The target is a Cellulomonas protein of the polyketide cyclase / dehydrase and lipid transport family: MSRPVVVARTVALPLGEAWATAVDPRNRPRWVPLVRTAVDGLPLGVGTRVTALLGPFTARGVPGLPDRQTVETFEPPQDGRPGRAVLVRTGPVLRGATTVEVAPAGAGASTVTWSEEVHLAGPLPVGLTSALLAPVVHLVVRRLPGGLGREAARRVRR

The starting design is a 66-residue minibinder: PTIPEMLRDAGAEALELLIELFEDPDDPELFAAANRAFAKLKRIARDNGYPSLERQIEIIRKAMLG

In silico complex, binder last:
Amino acid sequence: MSRPVVVARTVALPLGEAWATAVDPRNRPRWVPLVRTAVDGLPLGVGTRVTALLGPFTARGVPGLPDRQTVETFEPPQDGRPGRAVLVRTGPVLRGATTVEVAPAGAGASTVTWSEEVHLAGPLPVGLTSALLAPVVHLVVRRLPGGLGREAARRVRR
Amino acid sequence: PTIPEMLRDAGAEALELLIELFEDPDDPELFAAANRAFAKLKRIARDNGYPSLERQIEIIRKAMLG
Repeated sequence: MSRPVVVARTVALPLGEAWATAVDPRNRPRWVPLVRTAVDGLPLGVGTRVTALLGPFTARGVPGLPDRQTVETFEPPQDGRPGRAVLVRTGPVLRGATTVEVAPAGAGASTVTWSEEVHLAGPLPVGLTSALLAPVVHLVVRRLPGGLGREAARRVRR
Repeated sequence: PTIPEMLRDAGAEALELLIELFEDPDDPELFAAANRAFAKLKRIARDNGYPSLERQIEIIRKAMLG
């Protein structure tokens, strides 16, 4: 059984704006060190491929660890209903899924929830490698709420 | 400590050092410390009978540190 890491933040953004900000993987590098991202096309939707490169030296020619994902679910918010996206990790080393949910929180605010599950490709049990990686994933993912909060503050001041 | 606890602790140490190294990439002591943390993680995997994990750790180290 996999062990996802879940973090959340409420921001003073309307639902559509919170969704657009939170779901776009190109925003992650500003919020999480070690990450660079590329997407294979816009607009984002089911089947879009996202490549993250992980590492401290990617700007210096060290390639970074690829974390390849495909968008499996992409349900933008409509009529005040929450939005939900699921990106599935396809390897080569990292497997799992990222879920982003964005829900109304009243008074023009929205709550963004990230659920990140990471385990290793290969023959070891998914539950074991997921449990081993969960504290490490938390160390990285804990930066997402702060990053979104700073982004939201910039948008409100406009 | 149990084997899973040892792997988690060593993995967290390695990742924390990578984050510090991203913020200060010219620090040779951080670079050396990160390599030692990965070496420790690999040794734990090897010594406890996880050769596939040992190989994956080396792939990760090389991709991240060169």

The site on the target is mostly hydrophobic. Loops supply P33, L34, P56, F57, L65, V93, L124 and the charged R60, while a helical stretch supplies L128, L132, P135, V136 and L139. All structures and binding outcomes here are computed, not measured. Each variant mutates the current lead, the best binder so far, beginning with the starting design.

## L53I

Binder L53, in helix 3, rests against target L124. Is L53I predicted to be harmful or helpful?

Neither, apparently, so the starting design stays. Isoleucine touches target P123 and L124, while binder R8 and Y50 lose their contacts with target L132 and L124, respectively. The gains and losses may cancel.

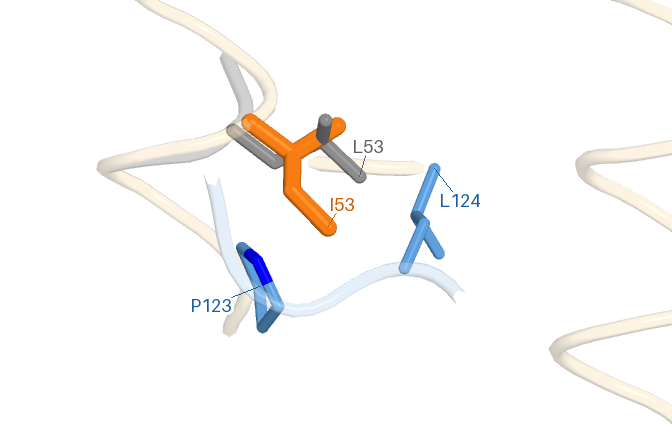
L53I beside target P123 and L124, with the old binder laid onto the new pose, the old side chain gray, the new one orange and target residues blue. Dashes in these pictures mark polar contacts in a single prediction; the discussion ignores those that don't recur across predictions.

## L18Y

Binder L18, in helix 1, has no steady target contact. What is the net effect of L18Y?

No net effect is predicted. Tyrosine hydrogen-bonds to the backbone of target G55 and lies against G55 and F57, but binder M64 loses target L54, perhaps offsetting the benefit.

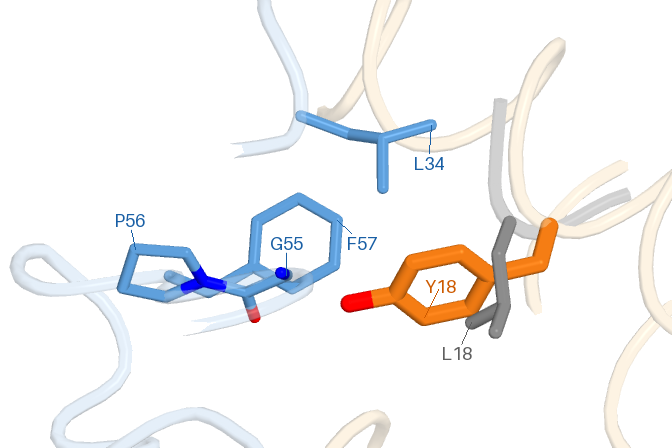
L18Y with target L34, G55, P56 and F57.

## D26Y+L53Y

Binder loop residue D26 forms a salt bridge with target R60, and binder L53 meets target L124. Is D26Y+L53Y a poorer binder than the current lead?

Yes, it is predicted to be poorer. Its placement is too uncertain to assign contacts. Losing the charge pair or crowding position 53 could each be responsible.

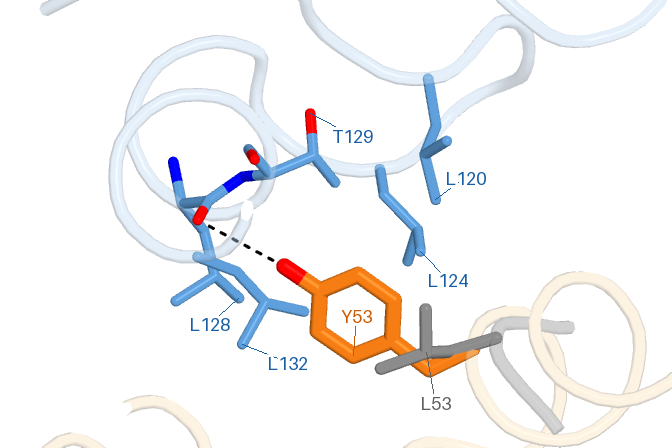
L53Y with target L120, L124, L128 and L132.

## P25F+Q56L

Binder loop residue P25 touches target F57, and binder Q56, in helix 3, hydrogen-bonds to the backbone of target A121. If the budget covers only improved binders, does P25F+Q56L qualify?

It doesn't; predicted binding goes down, and no reliable pose emerges. Leucine cannot make glutamine's side-chain hydrogen bond, and replacing proline may loosen the loop, but the two effects cannot be separated.

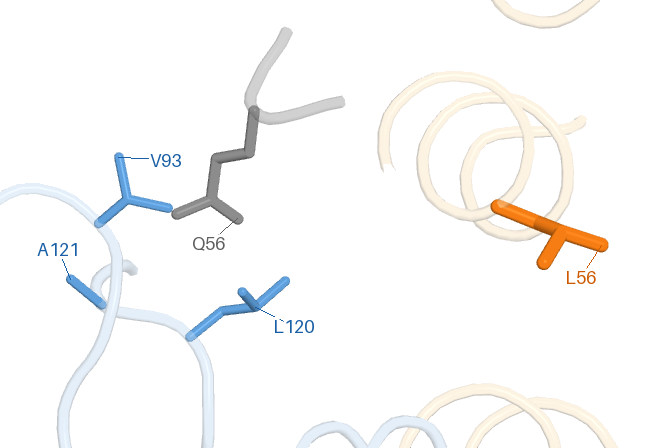
Q56L laid onto the earlier design's pose, near target V93, L120 and A121.

## G11S

Binder G11, in helix 1, makes no consistent contact with the target. Is G11S harmful or helpful?

Helpful, apparently: predicted binding improves greatly, and this variant becomes the current lead. Serine only grazes target V136. Binder I19 trades target L139 for P33, binder M64 gains target G55, and binder A63 loses its backbone hydrogen bond to target G64. These shifts hardly explain so large a gain; replacing flexible glycine may steady the helix.

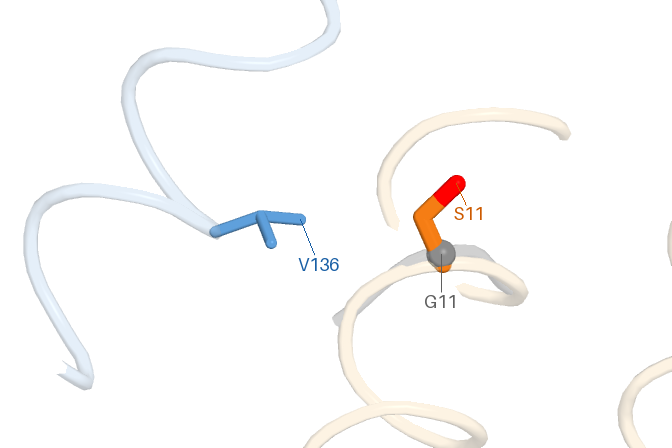
G11S beside target V136.

## F22A

Binder F22, in helix 1, spreads across target P33, L34, P56 and A59. What does F22A do to binding overall?

There is no net change in the prediction, and the current lead keeps F22. Alanine reaches only target P56, suggesting that the ring contributes less than its broad footprint implies.

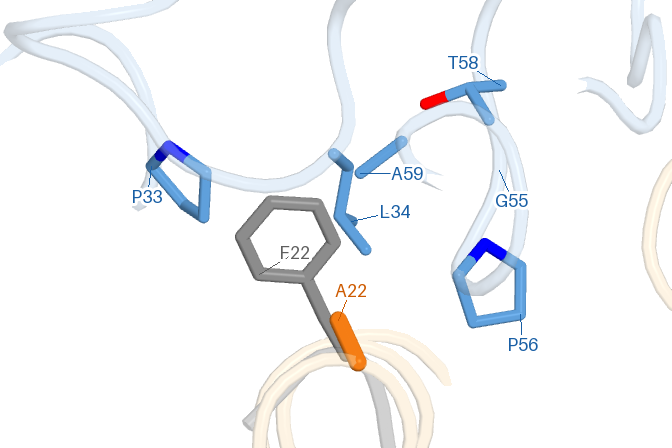
F22A with target P33, L34, P56 and A59.

## R8L

Binder R8, in helix 1, lies along target L132 and P135. Does the R8L variant bind more poorly than the current lead?

Yes, its modelled binding is weaker. The binder shifts, bringing its L8 and I3 onto target L128. Binder L15 moves from target L139 and V140 to L132 and L133, and binder L18 leaves target L34. Leucine may draw the helix into a less favorable position.

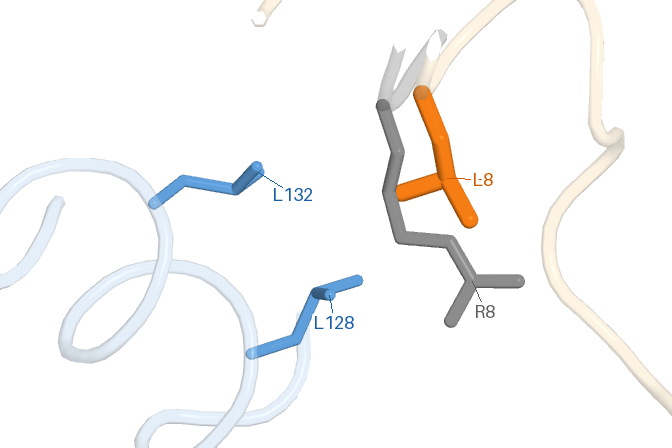
R8L near target L128 and L132, with the old binder laid onto the new pose.

## E16D+L53A

Binder E16, in helix 1, brushes target L139, while binder L53 sits against target L124. Does E16D+L53A earn a place in a budget reserved for improvements?

It doesn't; predicted binding falls sharply, and the binder cannot be placed with confidence. Aspartate suits helices less well than glutamate, and alanine removes hydrophobic bulk, so either mutation could contribute.

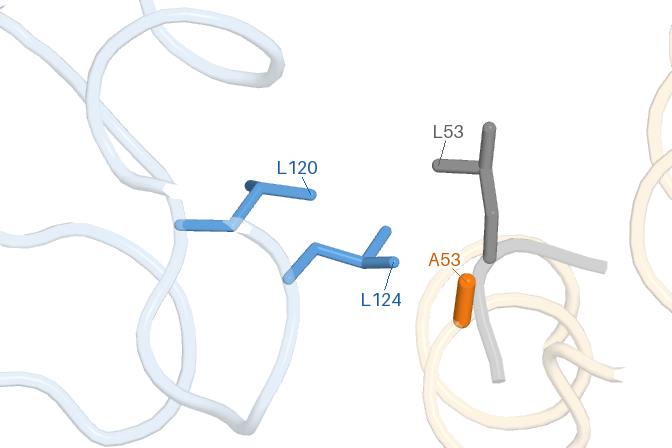
L53A with target L120 and L124.

## I19Q

Binder I19, in helix 1, nestles against target P33 and L34. Does I19Q hurt or help?

It hurts, apparently, with a large predicted loss. Glutamine only skims target P33, V140 and R143. Its polar amide seems a poor substitute for isoleucine's close hydrophobic fit.

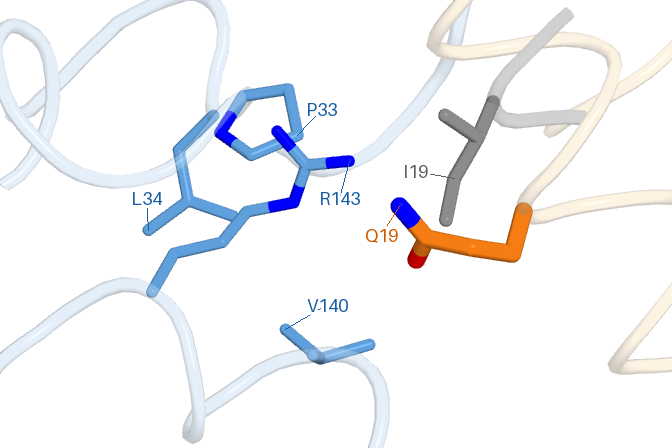
I19Q with target P33, L34, V140 and R143.

## R8A+I19E

Binder R8 contacts target L132 and P135, and binder I19 contacts target P33 and L34. What is the net effect of R8A+I19E?

A net loss in predicted binding. Both new residues keep those partners, binder E19 adds a salt bridge to target R143, and binder A63 regains its backbone bond to target G64. Placing a charge against nonpolar residues may cost more than the bridge repays, though the share due to R8A is unknown.

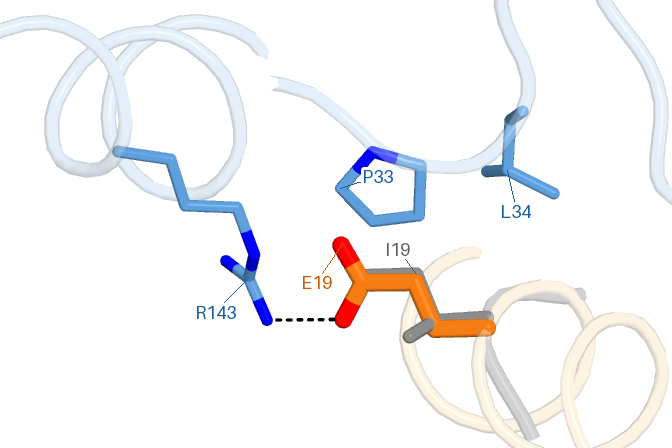
I19E with target P33, L34 and R143.

## P25I

In the current lead, binder P25 touches target F57 and R60. Is the P25I variant a poorer binder?

Yes, it is predicted to be far poorer. Isoleucine keeps both partners, and the backbone bond between binder A63 and target G64 returns, so contacts do not explain the loss. Proline's rigidity may hold the loop in a useful shape.

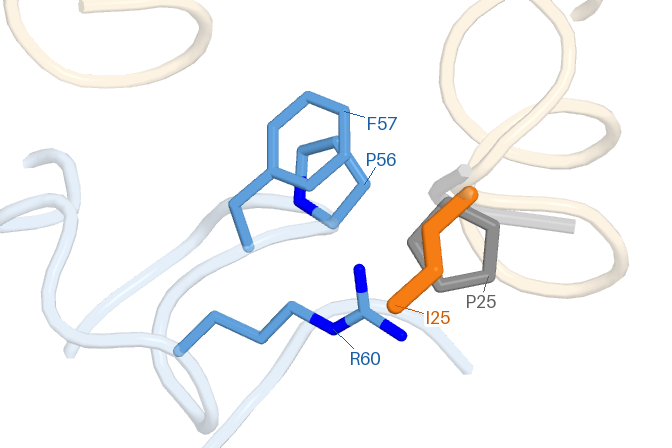
P25I with target P56, F57 and R60.

## F22V+Q56V

Binder F22 covers target P33, L34, P56 and A59; binder Q56 touches target L120 and hydrogen-bonds to the A121 backbone. With funds only for better binders, does F22V+Q56V qualify?

It doesn't; computed binding drops steeply. Binder V22 keeps all but target A59, and binder V56 keeps target L120 without the hydrogen bond. Binder P25 loses target F57 and R60, although binder A63 bonds to target G64 again. Since F22A is tolerated, suspicion falls on Q56V, but valine's low helix preference could matter at either position.

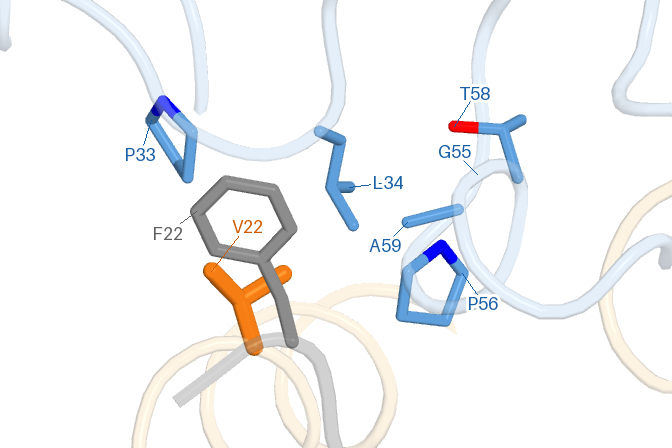
F22V with target P33, L34, P56 and A59.

## P4A+R8S

Binder P4, early in helix 1, has no steady target partner, while binder R8 meets target L132 and P135. Is P4A+R8S harmful or helpful?

Helpful, apparently: predicted binding rises, and both mutations join G11S in the current lead. Binder A4 lightly touches target L128 and A131. Binder S8 and S11 hydrogen-bond to the backbones of target A131 and L132, respectively, and binder I3 and L7 settle onto target L128. Contacts from binder L15 to target V140, S52 to P123 and M64 to G55 disappear. The helices may fit together more closely, though neither mutation can be credited alone.

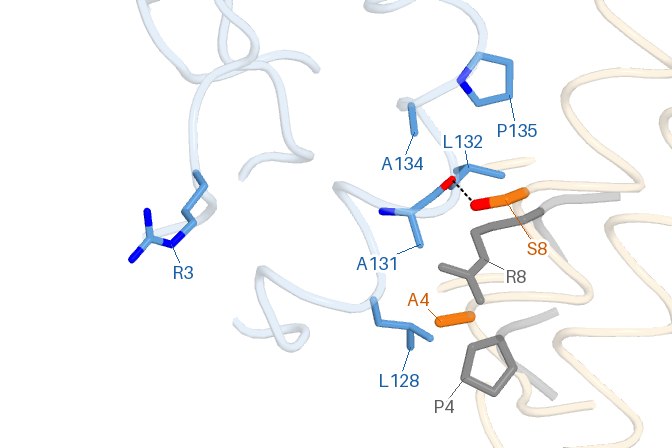
P4A+R8S with target L128, A131, L132 and P135.

## A63L

Binder A63, in helix 3, touches target L65. What is the net result of A63L?

A net loss in modelled binding. Leucine keeps that contact and forms the backbone bond to target G64, but binder S8 loses its bond to target A131. The added bulk may nudge the binder enough to disturb helix 1.

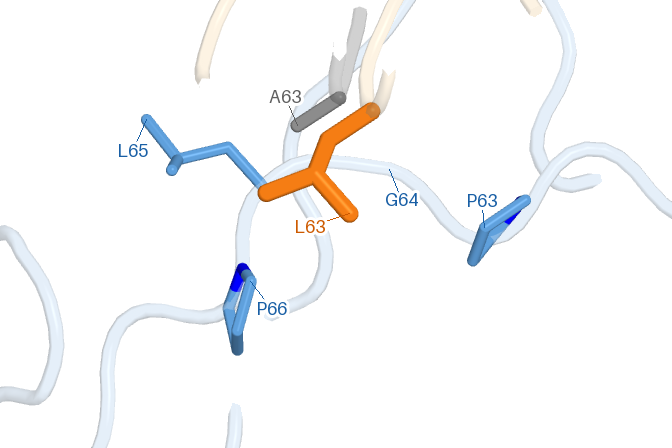
A63L with target P63, G64, L65 and P66.

## Y50I

Binder loop residue Y50 leans on target L124 and L128. Is the Y50I variant a weaker binder than the current lead?

Yes, it is expected to be weaker. Isoleucine retains only target L124, and binder I3 and L7 also leave target L128. Binder S8 switches its hydrogen bond from target A131 to L132, and binder L15 regains target V140. Tyrosine's reach may help organize the cluster around target L128.

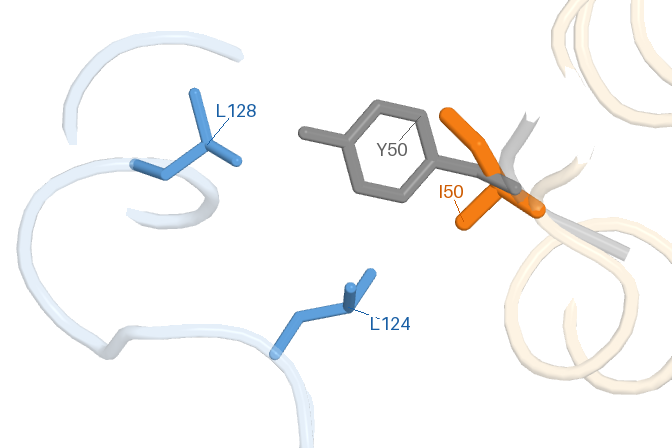
Y50I with target L124 and L128.

## L18I

Binder L18 now sits against target L34 and P56. If only gains justify the expense, does L18I qualify?

It doesn't; predicted binding is flat. Isoleucine keeps the same partners, plausibly because its size and chemistry are similar. Binder A63 gains the backbone bond to target G64, while binder I19, F22 and M64 lose target L34, P33 and L65, respectively.

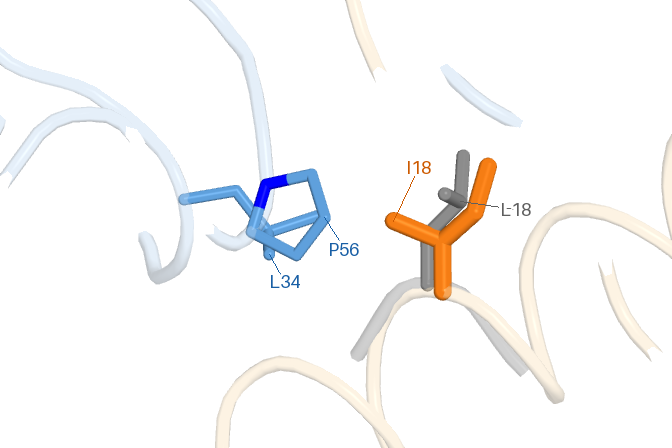
L18I with target L34 and P56.

## L21V

Binder L21, in helix 1, presses against target P56 and F57. Is L21V harmful or helpful?

Harmful, apparently, and the predicted loss is large. Valine keeps both partners, but binder I3 and L7 leave target L128, and binder S8 loses its bond to target A131. Earlier contacts with target V140, P123 and G55 return. The shorter, branched side chain may tilt helix 1.

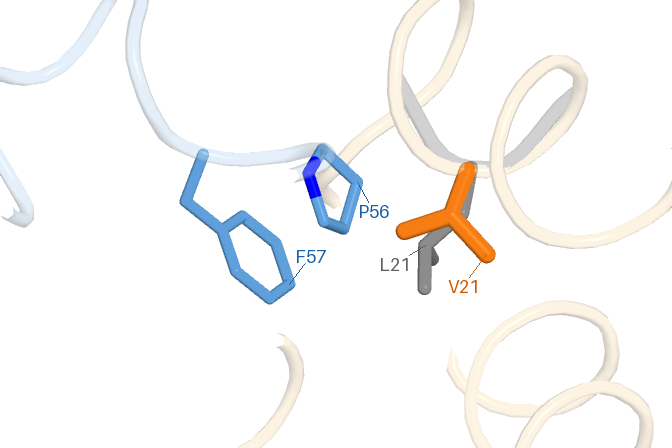
L21V with target P56 and F57.

## The design and its lessons

The overall best design carries P4A+R8S+G11S and is predicted to bind far better than the start, with a confidently modelled interface: PTIAEMLSDASAEALELLIELFEDPDDPELFAAANRAFAKLKRIARDNGYPSLERQIEIIRKAMLG

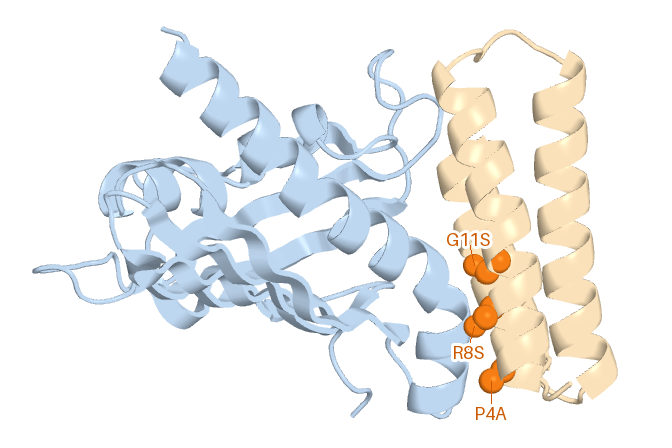
The whole final complex, with the target pale blue, the binder pale orange and the side chains changed by P4A+R8S+G11S as orange spheres.

The predictions favor small residues where binder helix 1 meets the target's helical stretch: serine at 11, and alanine at 4 together with serine at 8, with both serines bonding to the target backbone.

Elsewhere they favor a largely hydrophobic face: binder isoleucine 19 against target L34, leucine 21 and proline 25 against target F57, and tyrosine 50 against target L124 and L128. Binder L15, I60 and M64 extend this face but are untested. Binder D26 and Q56 provide polar links to target R60 and A121 and seem worth keeping, though they are only mutated alongside other residues. Binder position 18 tolerates tyrosine or isoleucine, 22 alanine, and 53 isoleucine.

In the binder, the predictions argue against leucine at 8 or 63, polar residues at 19, shorter branched residues at 21 or 50, and replacing proline at 25. An added hydrogen bond or salt bridge does not by itself ensure better predicted binding, so judge each mutation across the whole interface.